Designing an antibody Fv against a Polaribacter atrinae sorting domain protein

The starting design is an antibody Fv, a pair of heavy and light variable domains, modelled against the T9SS type A sorting domain-containing protein of Polaribacter atrinae.

Target sequence, possibly one domain of the protein: MNNFTIKSKEKELIISSKEVIEKVQIYNLLGQNVTTKINLLKQPEVKVNTASFNKGIYIVRVKNSNGSFTKKININ

Starting design: VH: EVQLVESGGGLVKPGGSLKLSCAASGFTFSKYVMSWVRQSPEKRLEWVAEVNQGGDETYYPDTLTGRFTISRDNAKNTLYLEMTSLRSEDTAMYYCASSENENDYWGQGTLVTVSA VL: DIVMTQSPSSLAVSVGEKVTMSCRSSQSLKIPDTDDNLLAWFQQKPGQSPKMLIYWASKRLSGVPDRFTGSGSGTDFTLTISSVQAEDLAVYYCKQYYDDYTFGGGTKLEIK

Here is the predicted structure of the unmutated complex.
Amino acid sequence: MNNFTIKSKEKELIISSKEVIEKVQIYNLLGQNVTTKINLLKQPEVKVNTASFNKGIYIVRVKNSNGSFTKKININ
Amino acid sequence: EVQLVESGGGLVKPGGSLKLSCAASGFTFSKYVMSWVRQSPEKRLEWVAEVNQGGDETYYPDTLTGRFTISRDNAKNTLYLEMTSLRSEDTAMYYCASSENENDYWGQGTLVTVSA
Amino acid sequence: DIVMTQSPSSLAVSVGEKVTMSCRSSQSLKIPDTDDNLLAWFQQKPGQSPKMLIYWASKRLSGVPDRFTGSGSGTDFTLTISSVQAEDLAVYYCKQYYDDYTFGGGTKLEIK
Repeated sequence: MNNFTIKSKEKELIISSKEVIEKVQIYNLLGQNVTTKINLLKQPEVKVNTASFNKGIYIVRVKNSNGSFTKKININ
Repeated sequence: EVQLVESGGGLVKPGGSLKLSCAASGFTFSKYVMSWVRQSPEKRLEWVAEVNQGGDETYYPDTLTGRFTISRDNAKNTLYLEMTSLRSEDTAMYYCASSENENDYWGQGTLVTVSA
Repeated sequence: DIVMTQSPSSLAVSVGEKVTMSCRSSQSLKIPDTDDNLLAWFQQKPGQSPKMLIYWASKRLSGVPDRFTGSGSGTDFTLTISSVQAEDLAVYYCKQYYDDYTFGGGTKLEIK
């Protein structure tokens, strides 16, 4: 029932989901929450500004009505 | 050399308030997520608050929602924790901390004692 | 909340001995579709702030001696010190960062 995708582009992540996204959290390699303000009104495609992020591996957690789901991504 | 220096701790009565500060130097402060972690007299560690790089998103454990406010001033390289409605169980050493790209930074802590 | 349980609460060993300590989580810390677990180990020497040793269950931070080894997956994790040195006297904490952050209660290591 994982029905969302994450694409990394320059200075943004694009999260697409069939289910309404209720919350997005992004964590750096050592576990700190780096989440920036996210406009959740623009669905089914939610964009996250990553201009302040260092390049590297991040963990994205998406919450919807079905629960909380986690993916590892690389921001370049 | 990276330094994180906490201040503002002290003795306060239950129901009181304190504002802690953490002065940062030796790194680009605005590039780092900042956190407060506390340690009880029994040596239990508990995450208290976290703020993102720009200061626009804050996070707290559910058990502490509504009493503590984290903030930062990137122009002054300073992190804050405003604590209200303090209880005896808030007695602890309060550390400011940050971790990014294998850089694990902690201050030396500031002691908050809540006692009648 | 994800509960972190450490054992033993304390132990004492001689310099040169091998030490193993346990950390268990109430839920899996494994990132789906990966072999990575969101578990860190911290060392706190007397009078000092905590210091991260291990992240992602098994990866050492730069400058951490290779006698420290993190292992385990899912809900069961182990920190091993292959040959204890006098400077390893500390309390060791595990921390999960899968959902918010919670620390274990710590394992106090004493040197005989």

Residues are numbered sequentially along each chain, not by an antibody convention. The Fv sits over the target loop running from Asn28 to Lys37. The heavy chain makes mostly polar contacts, with heavy Val33, Glu50, Ser98 and Ser99 gathered around target Gln32. The light chain covers a hydrophobic patch of target Leu29, Leu30, Ile57 and Ile59, and reaches target Arg61 and Lys72. All structures and outcomes here are computed predictions, and none has been confirmed by experiment.

1. The first variant combines heavy Asn52→Tyr + heavy Glu100→Asn + light Leu38→Met. Heavy Asn52 hydrogen-bonds to the backbone of target Thr35, heavy Glu100 bonds to target Asn28 and Asn54, and light Leu38 rests on target Ile59. The combination is predicted to destabilize the complex relative to the starting design. No reliable binding arrangement emerges, so lost hydrogen bonds and crowding by tyrosine are only possible causes.

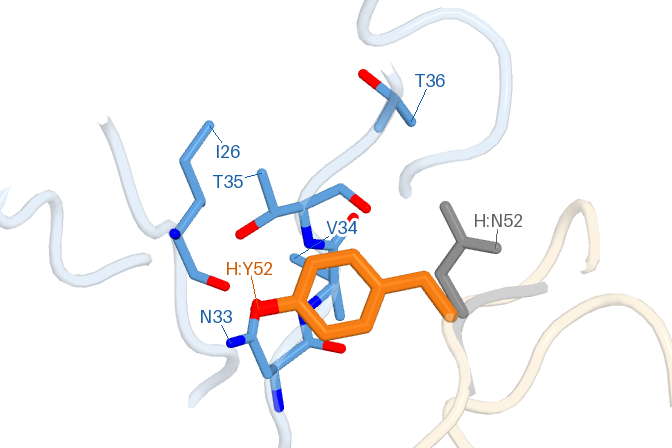
Heavy Asn52→Tyr, laid onto the earlier pose near target Val34, Thr35 and Thr36, with the old side chain gray, the new one orange and target residues blue. These views use one predicted model apiece and draw its polar contacts as dashes; the description keeps to bonds found in a majority of the models.

2. Heavy Ser99→Asp changes a CDR-H3 residue that lies against target Leu30 and Gln32 and bonds through its backbone to target Asn28 and Gln32. The replacement is predicted to destabilize the complex. The variant cannot be placed with confidence, but a charge may be costly to bury beside a leucine.

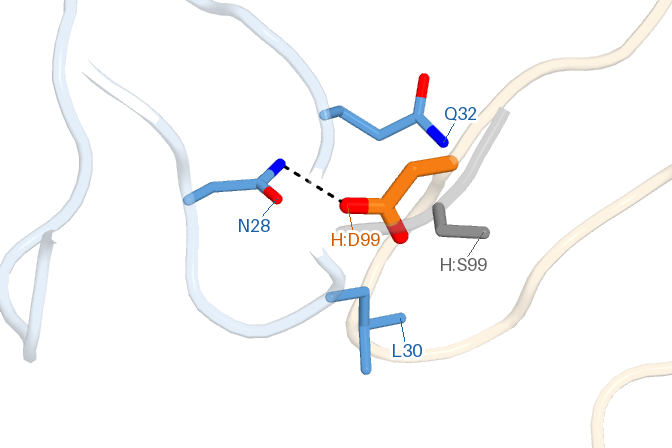
Heavy Ser99→Asp beside target Asn28, Leu30 and Gln32.

3. Heavy Gln53→Asn shortens a CDR-H2 side chain that only brushes target Val34, Ser52 and Phe53. The prediction is a less stable complex, and the starting design stays. The new contacts are uncertain, although keeping the amide while removing a carbon suggests that reach matters.

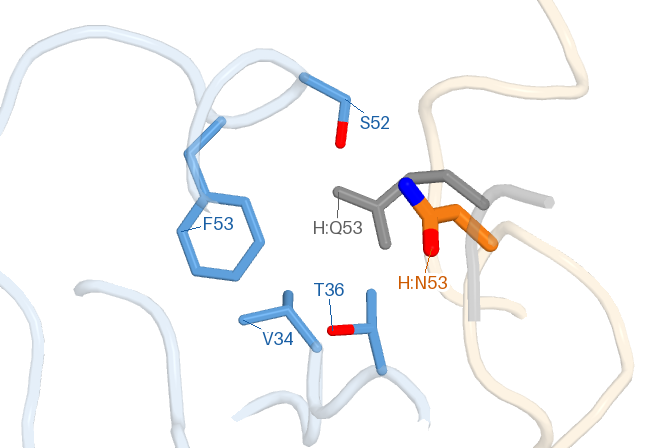
Heavy Gln53→Asn near target Val34, Ser52 and Phe53.

4. Light Pro32→Tyr puts an aromatic side chain in CDR-L1, where proline grazes target Thr70. Predicted stability is essentially unchanged, so proline stays. The tyrosine lies against target Met1 and Phe69, bonds to the Met1 backbone, and uses its own backbone to bond to target Thr70. These additions may be offset by the loss of proline's rigidity.

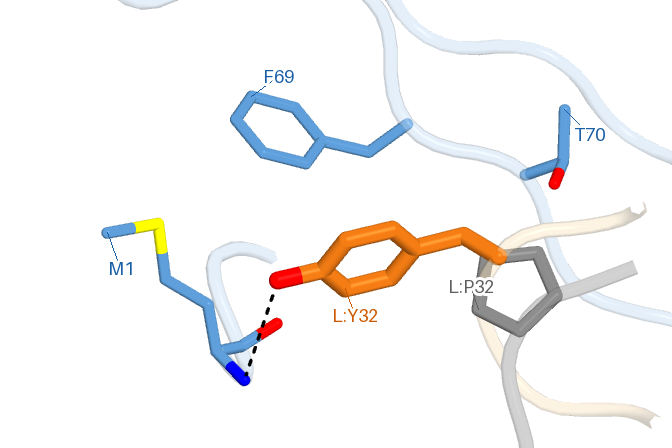
Light Pro32→Tyr with target Met1, Phe69 and Thr70.

5. Heavy Glu57→Gln removes a charge from CDR-H2, where glutamate contacts target Thr36 and Lys37 and bonds to the Lys37 backbone. This is predicted to stabilize the complex, and the variant becomes the best design so far. Glutamine only skims target Thr35 and Lys37, so the contacts do not explain the gain. One possibility is less repulsion from the neighboring heavy Asp56.

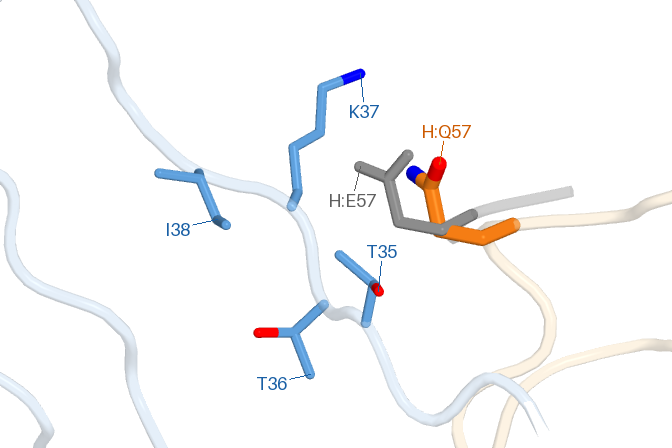
Heavy Glu57→Gln alongside target Thr35, Thr36 and Lys37.

6. Light Tyr97→Ile changes a CDR-L3 residue that sits on target Leu30 and Gly31. The replacement is predicted to stabilize the complex greatly and is carried forward with heavy Gln57. Isoleucine covers the same residues, while light Tyr101 eases away from target Gly31. New hydrogen bonds join light Asp99 to target Tyr27 and heavy Asn101 to the target Lys55 backbone, and light Tyr98 settles against target Arg61. A smaller hydrophobic side chain probably lets the surrounding loops seat better.

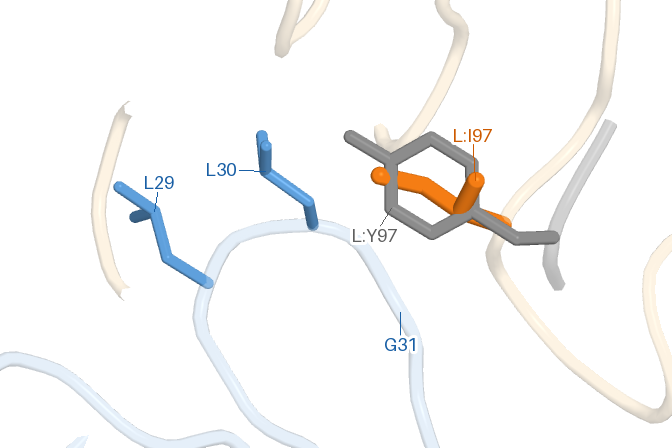
Light Tyr97→Ile with target Leu29, Leu30 and Gly31.

7. Heavy Gln53→Ser trims a residue that, in the best design so far, leans on target Val34. A large destabilization is predicted. Serine keeps no consistent contact, and the bonds from the heavy Ser99 side chain to target Gln32 and from heavy Asn101 to target Lys55 disappear. Like asparagine, serine seems too short for this position.

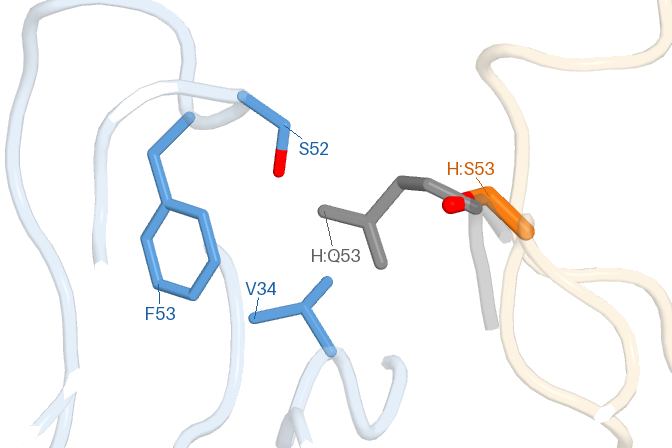
Heavy Gln53→Ser near target Val34, Ser52 and Phe53.

8. Heavy Glu102→Asp shortens a CDR-H3 residue in marginal contact with target Leu29 and Leu30. It is predicted to destabilize the complex and is dropped. Aspartate makes no lasting contact, heavy Gln57 loses its packing against target Thr36, and the heavy Ser99 side chain lets go of target Gln32. Since the charge is preserved, the effect may come through loop shape.

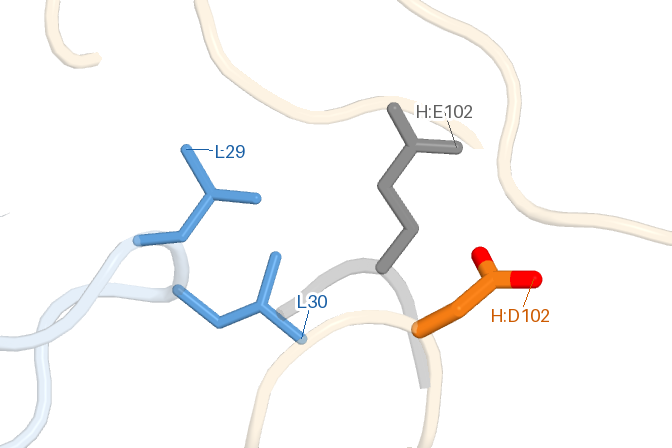
Heavy Glu102→Asp near target Leu29 and Leu30.

9. This variant carries heavy Asn52→His + light Tyr55→Glu + light Ile97→Asp. Heavy Asn52 bonds to the target Thr35 backbone, light Tyr55 covers target Leu29 and Leu30, and light Ile97 covers target Leu30 and Gly31. Together the replacements are predicted to destabilize the complex severely. There is no dependable pose to inspect. Placing carboxylates against the leucine patch is a likely cause, though the histidine may contribute.

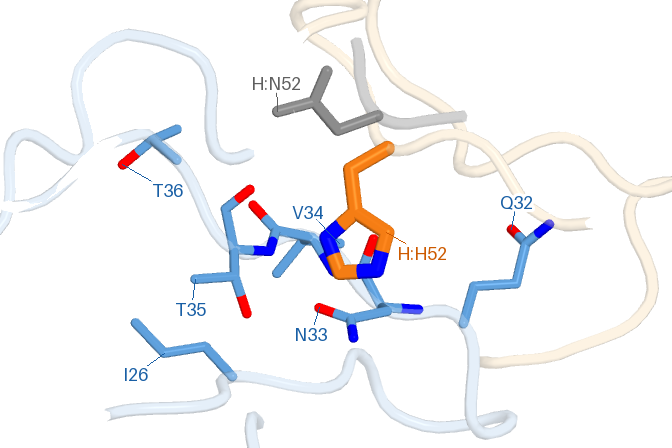
Heavy Asn52→His, laid onto the earlier pose near target Asn33, Val34 and Thr35.

10. Heavy Tyr59→Asn removes a CDR-H2 ring that lies against target Asn33. The modelled complex is strongly destabilized. Asparagine hardly reaches that residue, and target Gln32 loses both its packing with heavy Glu50 and its bond to the heavy Ser99 side chain. The ring may provide a broad surface that keeps the target loop in position.

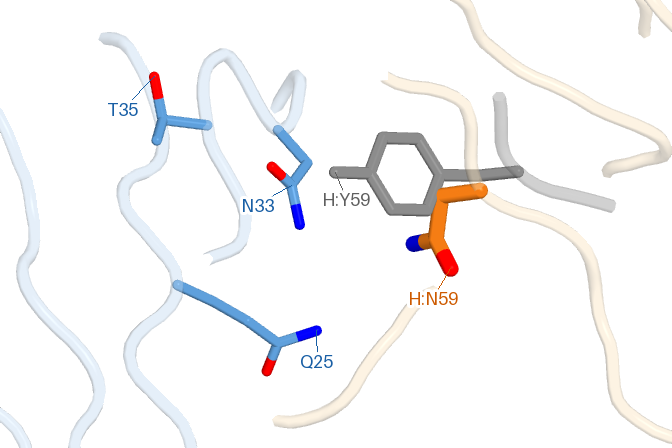
Heavy Tyr59→Asn with target Gln25, Asn33 and Thr35.

11. Next comes heavy Val33→Ala + heavy Tyr59→His + light Tyr101→Asn. Heavy Val33 contacts target Gln32 and Val34, heavy Tyr59 lies on target Asn33, and light Tyr101 now just grazes target Gly31. The set is predicted to stabilize the complex, and all three replacements enter the best design so far. Alanine keeps valine's backbone bond and packing with target Gln32, histidine both covers and bonds to target Asn33, and asparagine bonds to the target Gly31 backbone. Heavy Gln53 and Ser98 also gain bonds to target Ser52 and Gln32, respectively. Smaller side chains may allow a closer polar fit, but no single replacement can be credited.

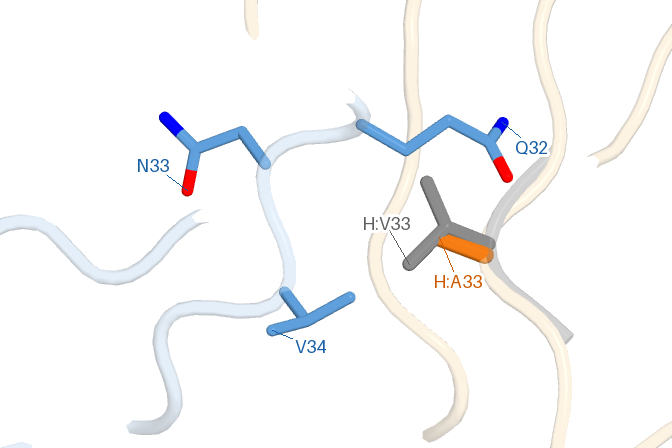
Heavy Val33→Ala beside target Gln32, Asn33 and Val34.

12. Light Asp36→Glu lengthens the CDR-L1 residue that forms a salt bridge with target Lys72. The predicted effect is neutral, and aspartate is retained. Glutamate makes the same bridge, presumably because the flexible lysine accommodates either length.

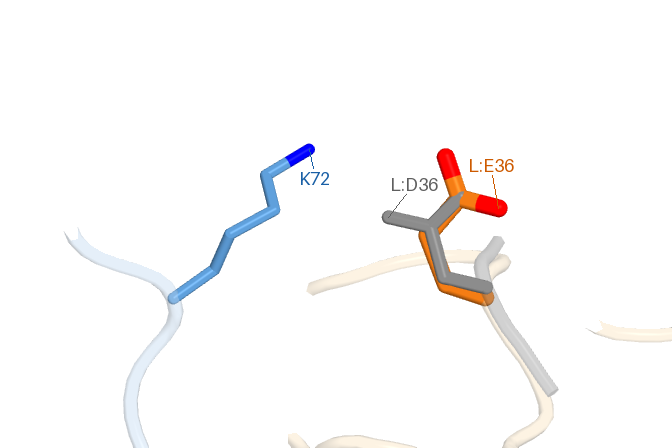
Light Asp36→Glu with target Lys72.

13. Heavy Ser99→Thr + light Leu38→Phe + light Asn101→Pro alters both chains. Heavy Ser99 touches target Leu30 and bonds to target Asn28 and Gln32, light Leu38 rests on target Ile59, and light Asn101 bonds to the target Gly31 backbone. The variant is predicted to destabilize the complex sharply. Phenylalanine still meets target Ile59, but proline has no steady partner, and threonine's hydrogen bonding is reduced to its backbone link with target Gln32. Disruption of this central polar network is a plausible cause, though the individual effects cannot be separated.

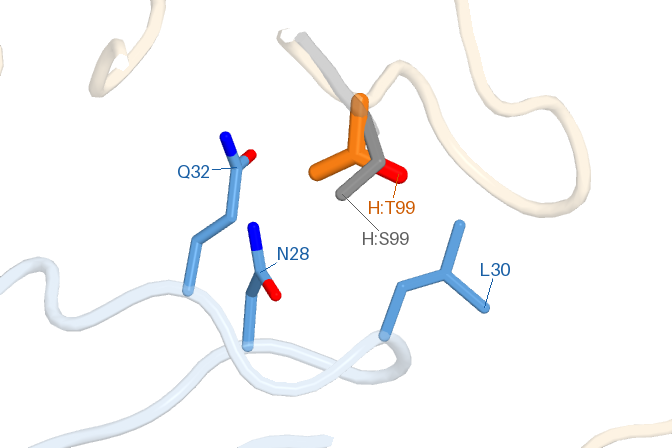
Heavy Ser99→Thr beside target Asn28, Leu30 and Gln32.

14. Heavy His59→Thr + heavy Ser99→Ile + heavy Glu100→Gln changes, in order, the partners of target Asn33, of target Asn28, Leu30 and Gln32, and of target Asn54 and Tyr58. Destabilization is predicted. Threonine scarcely meets target Asn33, isoleucine packs but keeps only its backbone bond to target Gln32, and glutamine finds no regular contact. Added hydrophobic bulk apparently does not repay the combined loss of hydrogen bonds.

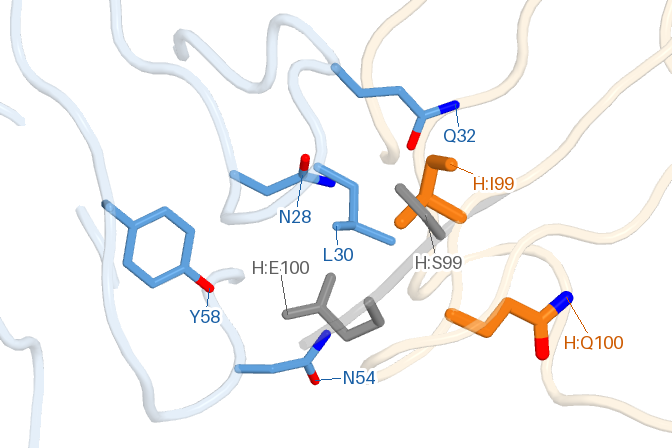
Heavy Ser99→Ile + heavy Glu100→Gln with target Asn28, Leu30, Gln32, Asn54 and Tyr58.

15. Heavy Asn101→Gly removes a CDR-H3 side chain that bonds to the target Lys55 backbone. Computed stability stays about level, and asparagine is kept. Glycine loses the bond and only brushes target Leu29 and Leu30, which suggests that this bond contributes little.

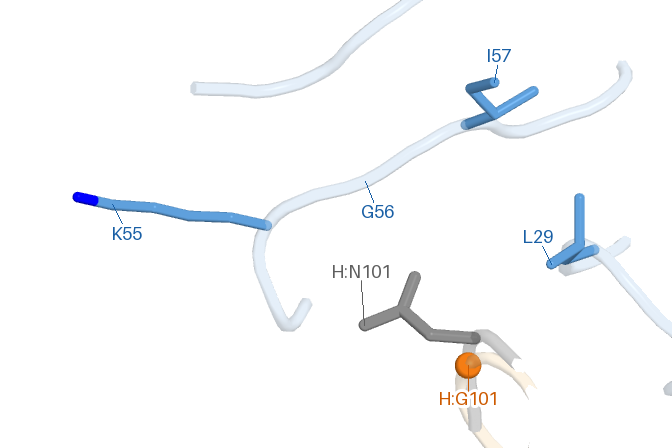
Heavy Asn101→Gly near target Leu29, Lys55, Gly56 and Ile57.

16. In heavy Gln53→Ser + heavy Glu102→Met + light Ile31→Trp, the original glutamine touches and bonds to target Ser52. The glutamate lightly contacts target Leu29 and Leu30, and the isoleucine skims target Ile59 and Thr70. The combination is predicted to destabilize the complex greatly. Its pose is unresolved. Serine at heavy position 53 is already costly alone in variant 7, so the result says little about the other two replacements.

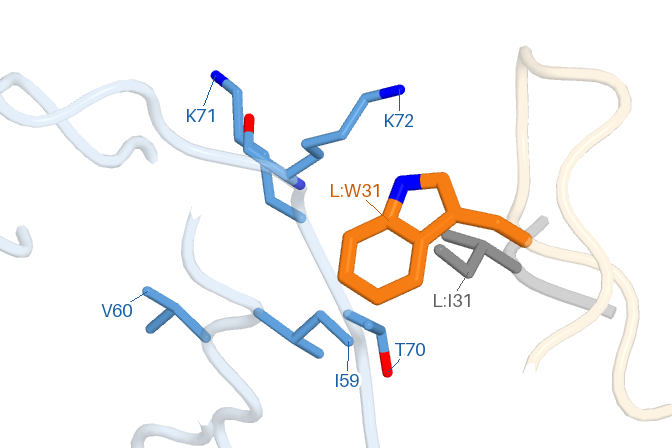
Light Ile31→Trp near target Ile59, Thr70 and Lys72.

17. Heavy Lys31→Leu + heavy Glu100→Gln + light Tyr98→Asp changes the charge at each site. Heavy Lys31 bonds to the target Ala51 backbone, heavy Glu100 bonds to target Asn54 and Tyr58, and light Tyr98 holds target Arg61 by packing and a backbone bond. The set is predicted to destabilize the complex. Aspartate gains a salt bridge with target Arg61, but leucine and glutamine lose their predecessors' bonds, and bonding around target Gln32 thins. These losses probably outweigh the new charge pair.

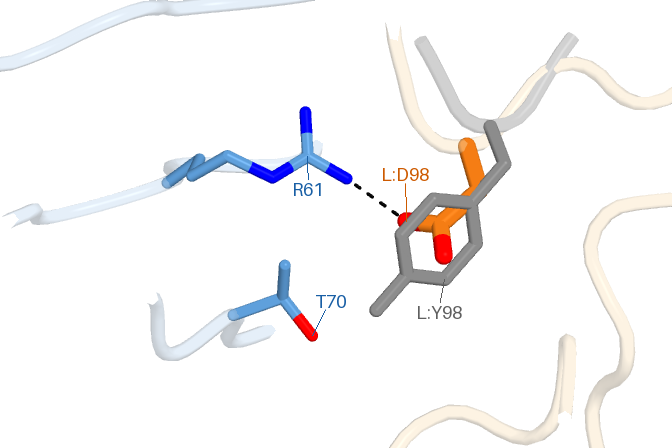
Light Tyr98→Asp with target Arg61 and Thr70.

18. Heavy Ala33→Thr enlarges a CDR-H1 residue that touches target Gln32 and bonds to it through the backbone. No appreciable change in stability is predicted, so alanine remains. Threonine keeps those contacts and adds a bond to the target Asn33 backbone. Heavy-chain bonds to target Ser52, Lys55 and Tyr58 are lost, perhaps cancelling the gain.

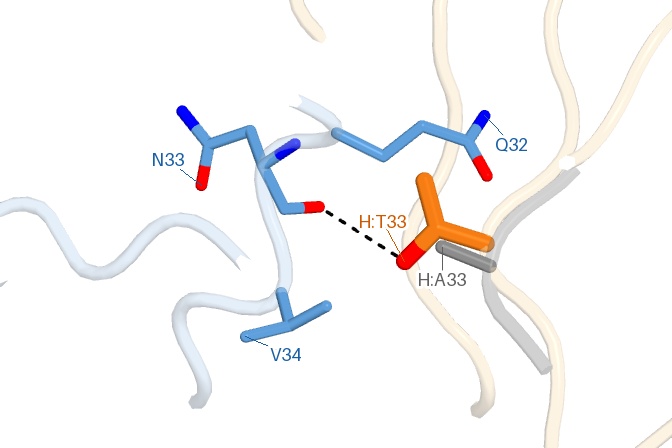
Heavy Ala33→Thr beside target Gln32, Asn33 and Val34.

The best design overall is variant 11, carrying heavy Val33→Ala + heavy Glu57→Gln + heavy Tyr59→His + light Tyr97→Ile + light Tyr101→Asn. Its interface is modelled with confidence, and its complex is predicted to be far more stable than that of the starting design.

Final design: VH: EVQLVESGGGLVKPGGSLKLSCAASGFTFSKYAMSWVRQSPEKRLEWVAEVNQGGDQTHYPDTLTGRFTISRDNAKNTLYLEMTSLRSEDTAMYYCASSENENDYWGQGTLVTVSA VL: DIVMTQSPSSLAVSVGEKVTMSCRSSQSLKIPDTDDNLLAWFQQKPGQSPKMLIYWASKRLSGVPDRFTGSGSGTDFTLTISSVQAEDLAVYYCKQIYDDNTFGGGTKLEIK

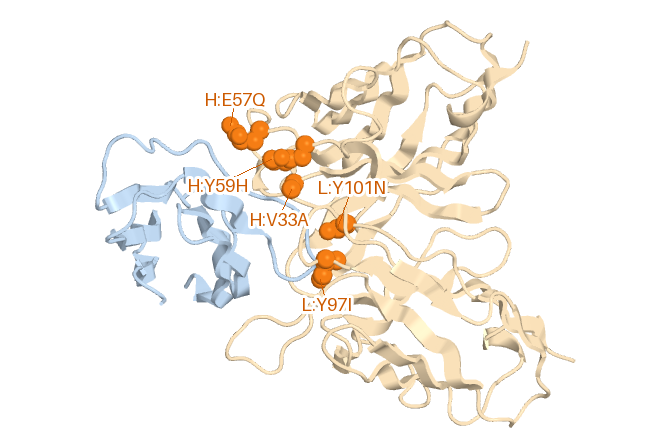
The whole final complex, with the target pale blue, the binder pale orange and the side chains that differ from the start as orange spheres.

Against this target, the predictions favor a hydrophobic cover for target Leu29, Leu30, Ile57 and Ile59, supplied by light Leu38, Met52, Tyr55, Trp56 and Ile97. The clearest single gain comes from isoleucine in place of tyrosine at light position 97. Beside this patch, either acidic residue at light position 36 suits target Lys72.

Around target Gln32 and Asn33, they favor a close polar fit built from heavy Ser35, Glu50, Ser98 and Ser99, with alanine or threonine at heavy position 33 and light Asn101 bonding to nearby target Gly31. Among the residues tried, the heavy chain does best with a ring at 59, the reach of glutamine at 53, neutral glutamine at 57 and glutamate at 102. Heavy Glu100 also appears useful, although it is only ever replaced alongside other residues.

The predictions disfavor shortening heavy Gln53 or Glu102, removing the ring at heavy position 59, and putting aspartate at heavy position 99. Combined replacements also argue, less directly, against branched residues at heavy position 99 and acids facing the target's leucine patch. Extra contacts alone are a poor guide to predicted stability, so each replacement is best judged by what happens across the whole interface.